Scientist: How does a binder grip a helical surface where greasy side chains lie among charged ones? That is the problem on this DUF4168 domain-containing protein from Flavobacterium.

Target: MKKIIALFVIMLAFGATANAQQKKAAAQTATQQPADADAAVNQAAAKDMGLLSETVKLTDDQNKNLKRLFQTKHKMLATPNLTEERKGVIYQNIETKLKSVLDADQIAKLDSNPELLKKLTH

Starting binder: SAREELRRLVNKMAKNNPTLEDIEEARSLFYKVAGDPAAEPLLFSLYFTLMEAGSATDDDDVELRREIEELEAEVGPALEPLERAEAAANQ

Folding the sequences together gives this model.
């Protein structure tokens, strides 16, 4: 316990804390997630799950994994100052992970609906 | 190169839940590529992968969960646009 706490503090001091001294007040809030932000992420992920479920039948395990994936997508997209290049990286990683959870038949249905695929990855 | 090795590892961890060995290797490779602007998209992919893996890791696998969270906490600050821009300008 003490070694883990000390290691975490040291790493923050060398990397994040040194940069935190240079941070402006606005950048300081980038690592915090207020309760309203968590609710917005959960609502957006639920919308994505609803859209996917209209086209593709999902197992219970797939539902759980994909809910987490869509929550991660919306958390990442909420990052301030995202460039178009960083957004593209997010979109590509979401598609890769989404297809890794689905079976081949489910992927084929999704690939035949490119507008849905775009909504789910963006 | 370290960047190519990290890309392969990130892709592996995106498709299969990471092992402790994966996280230890990813940490070593992260330190080798951190600060290189060309690695930024890869570091963003790493951050995404760690965040998702942390959510997916079994509560009983306490050591793996801890190591994922520790690396995520290092990678996140390296990706903040203002801090990266200030660090690059100072180099």
């Amino acid at each position: 316990m003490k070694k883990i706490i000390a290691l975490f503090v040291i790493m923050l001091a060398f990397g994040a804390t040194a940069n935190a001294q240079q941070k402006k007040a606005a950048a300081q809030t980038a690592t915090q997630q207020p309760a309203d932000a968590d609710a917005a992420v959960n609502q957006a992920a639920a919308k994505d799950m609803g859209l996917l479920s209209e086209t593709v039948k999902l197992t219970d395990d797939q539902n759980k994994n994909l809910k987490r994936l869509f929550q991660t997508k919306h958390k990442m997209l909420a990052t301030p100052n995202l460039t178009e290049e960083r957004k593209g990286v997010i979109y590509q990683n979401i598609e890769t992970k989404l297809k890794s959870v689905l079976d081949a038949d489910q992927i084929a249905k999704l690939d035949s609906n490119p507008e849905l695929l775009k909504k789910l990855t963006h | 190169s370290a960047r190519e090795e990290l890309r392969r590892l990130v892709n592996k961890m995106a498709k299969n839940n990471p092992t402790l060995e994966d996280i230890e290797e990813a940490r070593s490779l992260f330190y080798k590529v951190a600060g290189d602007p060309a690695a930024e998209p890869l570091l963003f992919s790493l951050y995404f992968t760690l965040m998702e893996a942390g959510s997916a890791t079994d509560d009983d696998d306490v050591e793996l969960r801890r190591e994922i969270e520790e690396l995520e906490a290092e990678v996140g600050p390296a990706l903040e646009p203002l801090e990266r821009a200030e660090a690059a300008a100072n180099q």

Colleague: The binder lays its third helix across the site, with Phe44 and Phe48 against the hydrophobic patch. All structures and binding effects here come from computer models, not measurements.

Scientist: Binder Glu40 forms a salt bridge with target Arg86. What does Glu40 to Lys do?

Colleague: It is expected to reduce affinity. No reliable binding pose emerges, probably because lysine replaces an attraction with a repulsion.

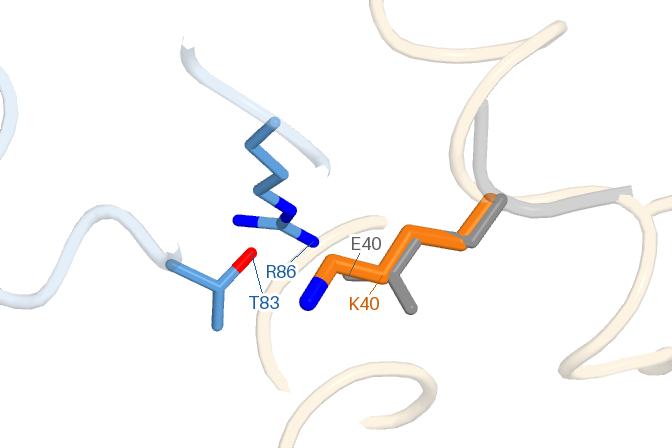
Glu40 to Lys on the earlier pose near target Thr83 and Arg86, with the old side chain gray, the new orange and target residues blue. Only one of the repeated predictions is pictured each time, with dashes for its possible hydrogen bonds; the discussion ignores those that don't recur across predictions.

Scientist: And Pro41 to Leu, where the proline only grazes target Val89?

Colleague: That is expected to enhance affinity greatly, and it carries forward. The binder shifts, and leucine rests against target Glu85 and Arg86. It likely covers their side-chain carbons, and removing proline may also steady the helix.

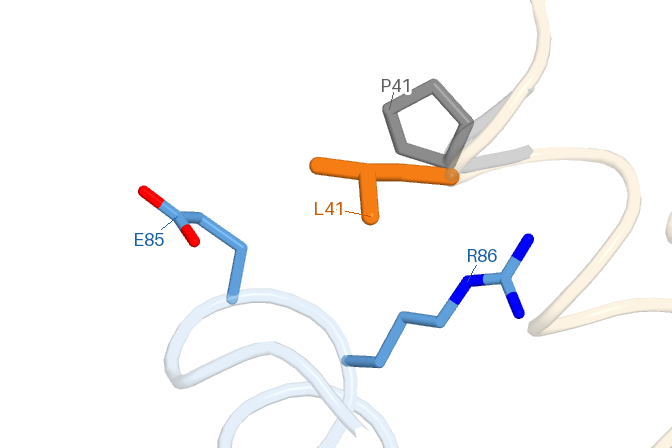
Pro41 to Leu on the new pose, beside target Glu85 and Arg86.

Scientist: Asn16, in a binder loop, brushes target Lys97. What about Asn16 to Ala?

Colleague: Predicted affinity is essentially unchanged, so Asn16 stays. Alanine makes the same glancing contact, suggesting this side chain contributes little.

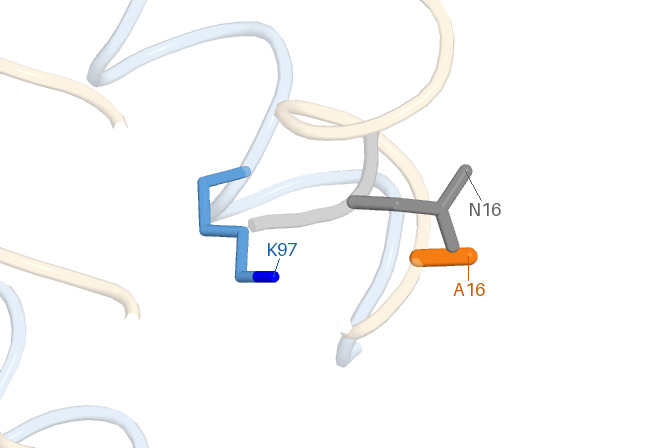
Asn16 to Ala near target Lys97.

Scientist: Take Met51 to Asp with Glu52 to Asp. Met51 lies against target Thr72 and Met76; Glu52 contacts target Leu69 and Thr72 and pairs with Lys97.

Colleague: This mutant is expected to reduce affinity relative to the best design so far. The aspartates form salt bridges to target Lys75 and Lys97, respectively, but the pose moves, the old packing disappears, and binder Phe44 leaves target Met76. The charge pairs apparently cannot repay that loss.

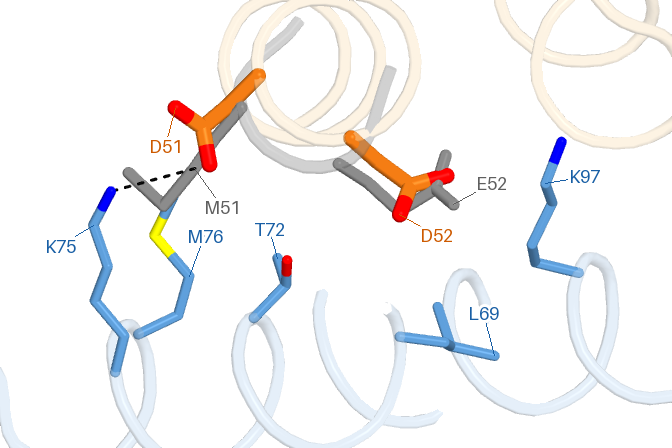
Met51 to Asp and Glu52 to Asp, with target Leu69, Thr72, Lys75, Met76 and Lys97.

Scientist: Binder Phe44 nestles among target Met76, Leu82, Arg86, Val89 and Ile90, while binder Glu86, on helix four, has no lasting contact. What of Phe44 to Gln with Glu86 to His?

Colleague: Together they are expected to reduce affinity sharply, leaving no dependable pose. Polar glutamine probably suits that greasy pocket poorly, though neither substitution is isolated.

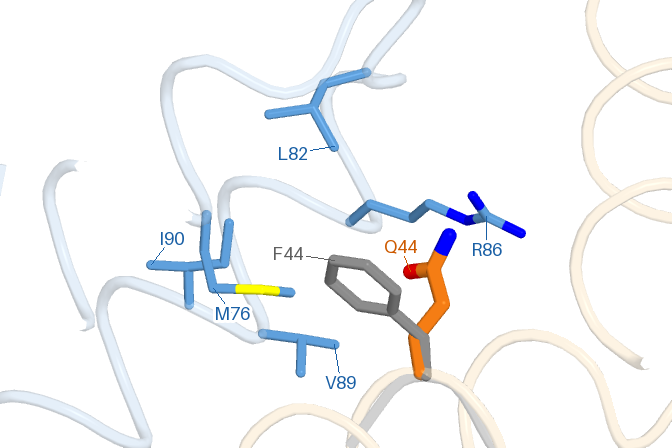
Phe44 to Gln on the earlier pose, among target Met76, Leu82, Arg86, Val89 and Ile90.

Scientist: Ala56 just reaches target Arg68. How does Ala56 to Asp fare?

Colleague: A reduction in affinity is expected. Aspartate gains a salt bridge to that arginine and the pose shifts, so the contacts do not explain the loss.

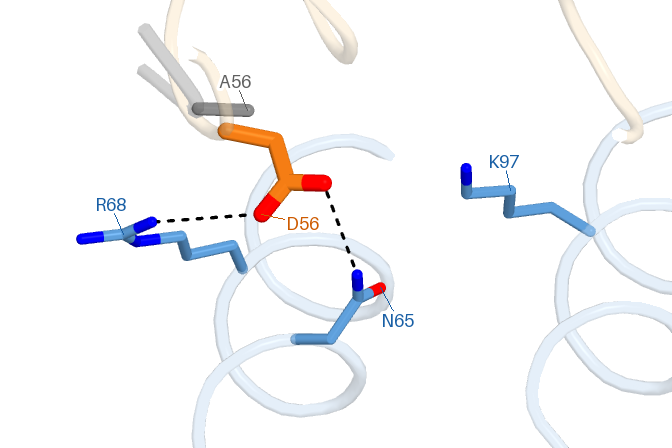
Ala56 to Asp, with target Asn65, Arg68 and Lys97.

Scientist: Back in the loop, what about Asn17 to Asp? The asparagine skims target Lys97.

Colleague: Affinity is expected to stay about level, and Asn17 remains. Aspartate makes no persistent contact, and binder Glu52 loses its bridge to target Lys97, hinting that this bridge is dispensable.

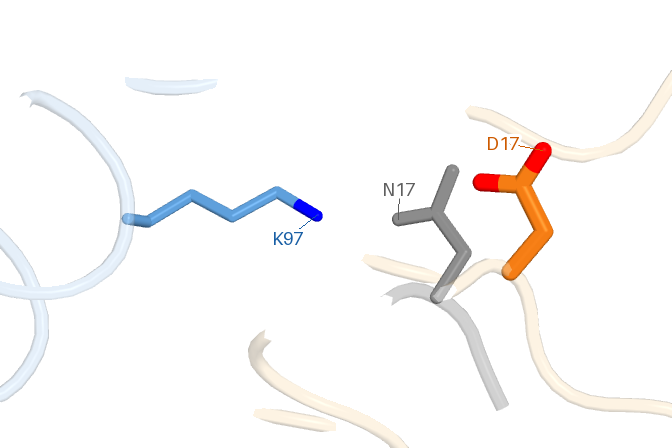
Asn17 to Asp near target Lys97.

Scientist: Consider Phe44 to Asp, in the pocket, with Tyr47 to Trp, where tyrosine leans on target Met76.

Colleague: That pair is expected to reduce affinity severely. The binder has no convincing placement. Burying a carboxylate is a likely cost, while tryptophan's own effect is unknown.

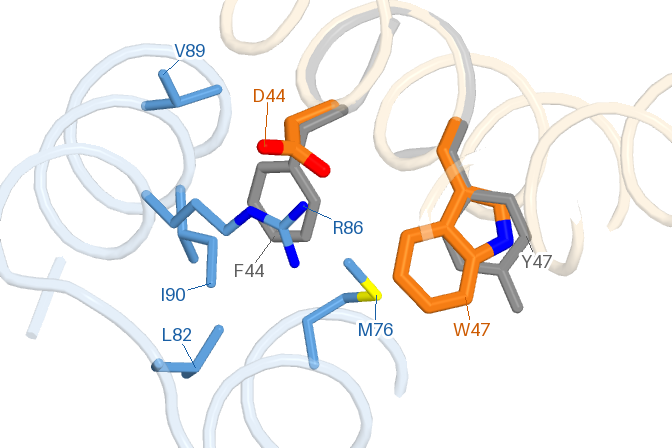
Phe44 to Asp and Tyr47 to Trp on the earlier pose, with target Met76, Leu82, Arg86, Val89 and Ile90.

Scientist: Binder Phe48 touches target Thr72, Met76, Asn93 and Ile94. What if Phe48 to Met accompanies Ala56 to Asp, beside target Arg68?

Colleague: The combination is expected to reduce affinity. Methionine gains target Ile90 but loses Thr72, Asp56 only grazes the arginine, and binder Ser45 loses its hydrogen bond to target Asn93. Since Asp56 is unfavorable alone, methionine cannot be assigned the blame.

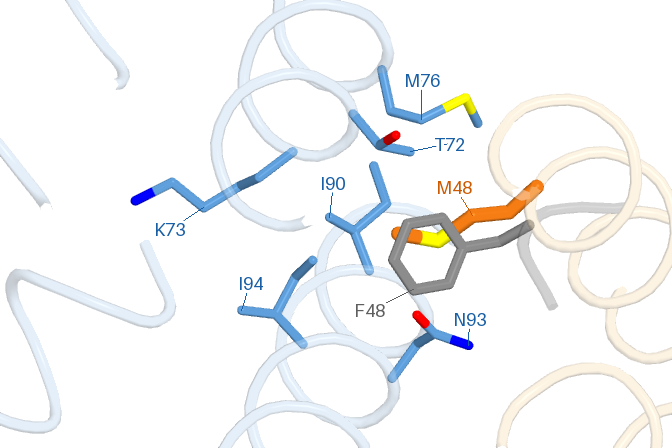
Phe48 to Met among target Thr72, Met76, Ile90, Asn93 and Ile94.

Scientist: And Met51 to Phe with Glu86 to Arg? The methionine covers target Thr72 and Met76, and the glutamate has no steady partner.

Colleague: These are expected to enhance affinity, and both join Leu41 in the best design so far. In a shifted pose, Phe51 covers the same two residues, while binder Arg86 lightly touches target Glu85. A broader, stiffer side chain and a complementary charge could each help.

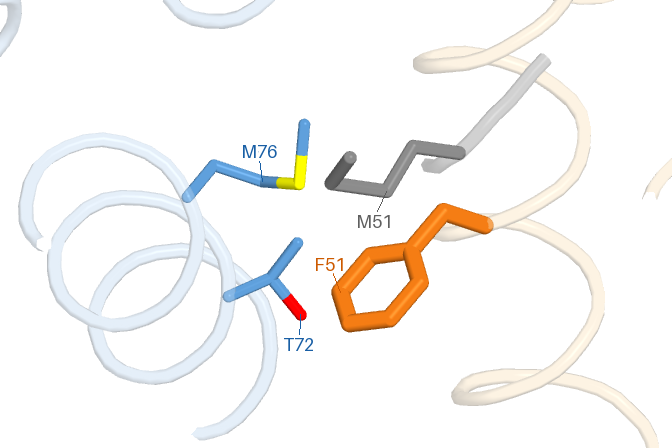
Met51 to Phe against target Thr72 and Met76.

Scientist: What about Phe44 to Asp alone? The ring now contacts target Met76, Arg86, Val89 and Ile90.

Colleague: It is expected to reduce affinity drastically, with no trustworthy pose. This isolates position 44: even with an arginine nearby, the pocket appears to need hydrophobic bulk.

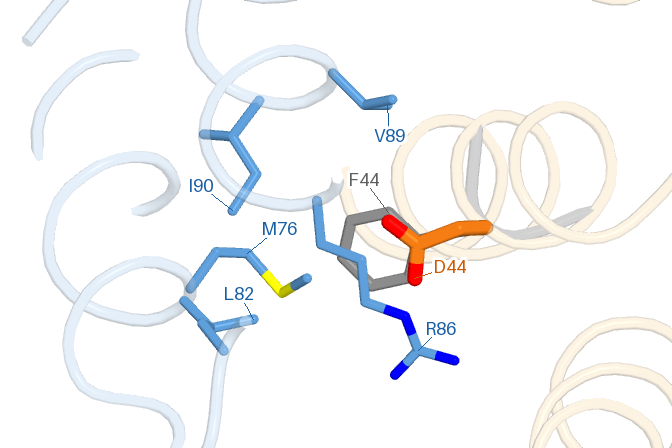
Phe44 to Asp on the earlier pose, among target Met76, Leu82, Arg86, Val89 and Ile90.

Scientist: Binder Thr49 brushes target Asn93, and Glu52 rests on target Thr72 and Lys97, pairing with the lysine. What follows from Thr49 to Ile with Glu52 to Asp?

Colleague: Enhanced affinity is expected, so both are kept. The binder resettles, and Asp52 makes a salt bridge and a backbone hydrogen bond with target Arg68, also touching and hydrogen-bonding to target Thr72. Ile49 still only brushes the asparagine, and binder Leu79 gains a backbone hydrogen bond to target Arg86. The new polar network may explain the gain, though isoleucine could contribute. Asp52 does not form that network alongside Asp51, so its value probably depends on its neighbors.

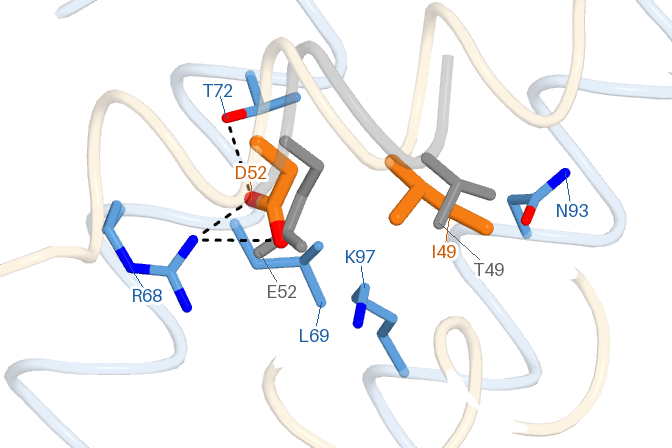
Thr49 to Ile and Glu52 to Asp, with target Arg68, Thr72, Asn93 and Lys97.

Scientist: How about Ser45 to Met with Glu83 to Asp? Serine hydrogen-bonds to target Asn93, and the glutamate lies along target Arg86 in a salt bridge.

Colleague: They are expected to reduce affinity substantially. Methionine trades the hydrogen bond for packing against target Val89 and Asn93, while Asp83 keeps only the bridge. As the pose moves, binder Phe44 gains target Leu82, but binder Met13 loses its backbone hydrogen bond to target Lys97. Extra bulk at 45 or shorter reach at 83 could be responsible.

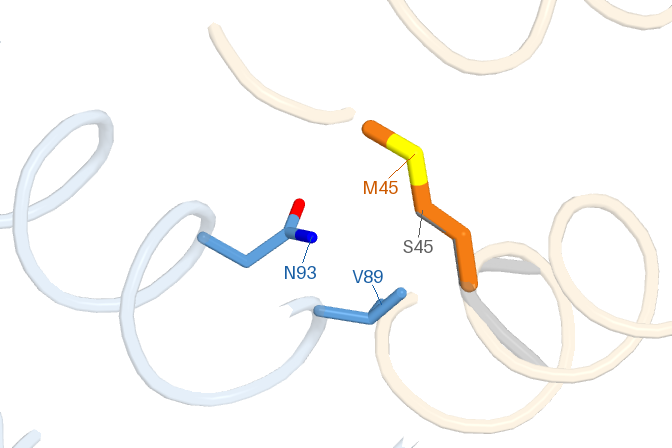
Ser45 to Met on the new pose, beside target Val89 and Asn93.

Scientist: Leu41 sits against target Glu85, Arg86 and Val89, next to Phe44 in its pocket. What of Leu41 to Arg with Phe44 to Glu?

Colleague: Expected affinity falls steeply, and no clear pose survives. Two hydrophobic contacts become charges, which are probably costly to strip of water.

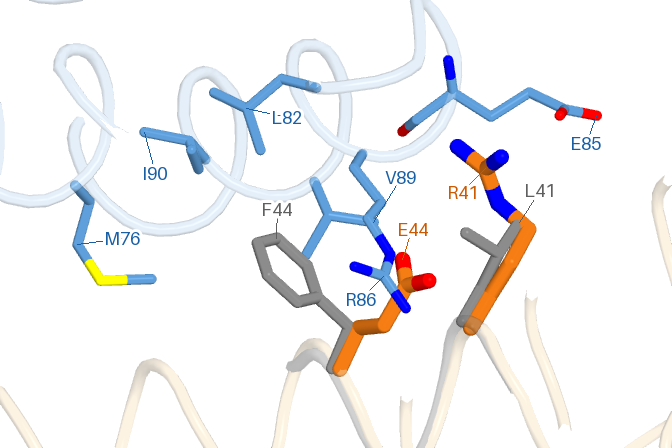
Leu41 to Arg and Phe44 to Glu on the earlier pose, with target Met76, Glu85, Arg86, Val89 and Ile90.

Scientist: Take Glu40 to Trp with Phe51 to Gln. Glu40 pairs with target Arg86, and Phe51 spans target Thr72, Lys75 and Met76.

Colleague: This mutant is expected to reduce affinity greatly. In the altered pose, tryptophan lies on target Glu85 and Arg86, and binder Leu41 loses both. Gln51 scarcely reaches target Thr72 and Met76, and binder Asp52 stops packing against that threonine. Losing either the salt bridge or the ring could matter.

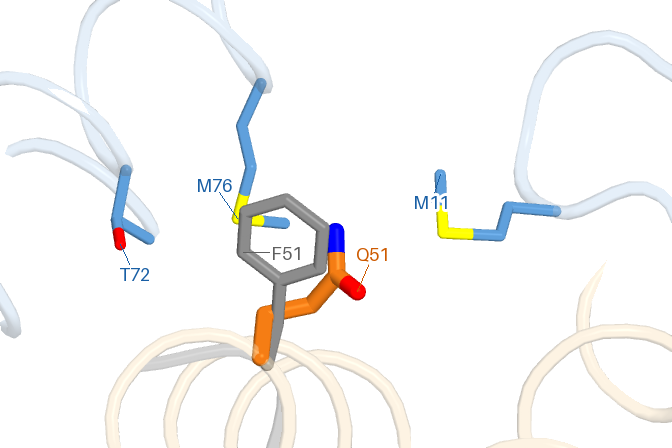
Phe51 to Gln on the new pose, near target Thr72 and Met76.

Scientist: And Leu41 to Arg by itself, where leucine covers target Glu85, Arg86 and Val89?

Colleague: A large reduction in affinity is expected. Arginine retains only the valine. The binder shifts, bringing its Glu40 near the like-charged target Glu85 and breaking the bond from its Ser45 to target Asn93. Repulsion from target Arg86 may drive this.

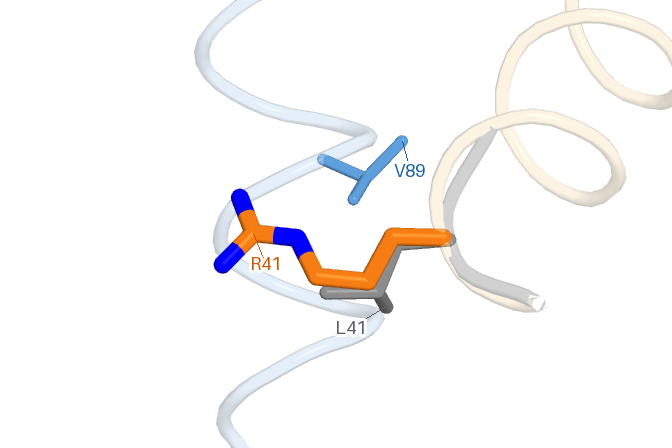
Leu41 to Arg on the new pose, beside target Val89.

Scientist: What about Phe51 to Asp with Ser55 to Glu? The ring rests on target Thr72, Lys75 and Met76, and serine on target Arg68.

Colleague: They are expected to reduce affinity markedly. Glu55 still contacts the arginine, but Asp51 merely grazes target Thr72. Binder Asp52 loses its hydrogen bonds to target Arg68 and Thr72, along with its packing. The ring may help hold that neighbor in place.

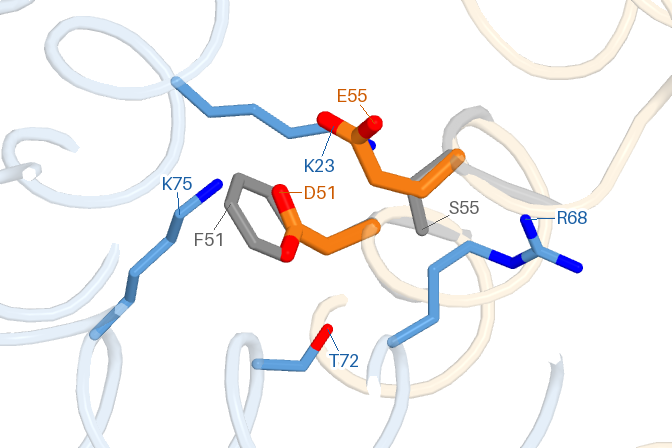
Phe51 to Asp and Ser55 to Glu, with target Arg68, Thr72 and Lys75.

Scientist: Which design comes out best overall?

Colleague: The one combining Pro41 to Leu, Thr49 to Ile, Met51 to Phe, Glu52 to Asp and Glu86 to Arg. Its interface is confidently modelled, and these substitutions together are expected to enhance affinity greatly over the start.

Final binder: SAREELRRLVNKMAKNNPTLEDIEEARSLFYKVAGDPAAELLLFSLYFILFDAGSATDDDDVELRREIEELEAEVGPALEPLERARAAANQ

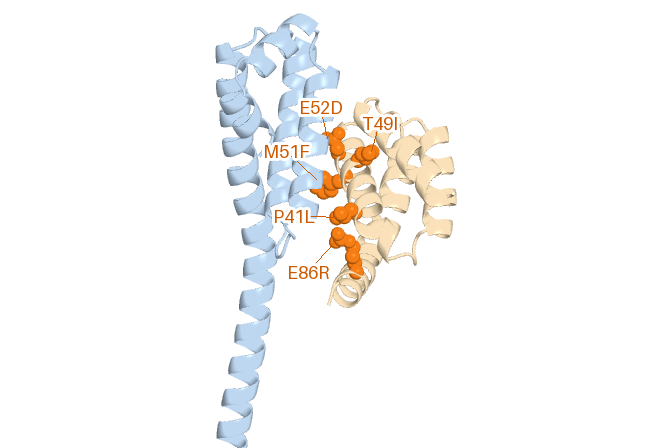
The final complex, with the target pale blue, the binder pale orange and substituted side chains as orange spheres.

Scientist: So what does this target want from a binder?

Colleague: The predictions favor a helix with a hydrophobic stripe: leucine at 41 and aromatic rings at 44, 47, 48 and 51, covering the target around Thr72, Met76, Val89 and Ile90. Evidence is most direct for Leu41 and Phe44; the others rest on contacts and paired substitutions.

Around that stripe, they favor matched polar partners: binder Glu40 and Glu83 for target Arg86, small Ser45 for target Asn93, and Asp52 for target Arg68 and Thr72. Binder Arg86 also pairs with target Glu85 in the final model. They disfavor lysine at 40, arginine at 41, aspartate at 56, and polar or charged replacements at 44 and 51, even where a new salt bridge forms.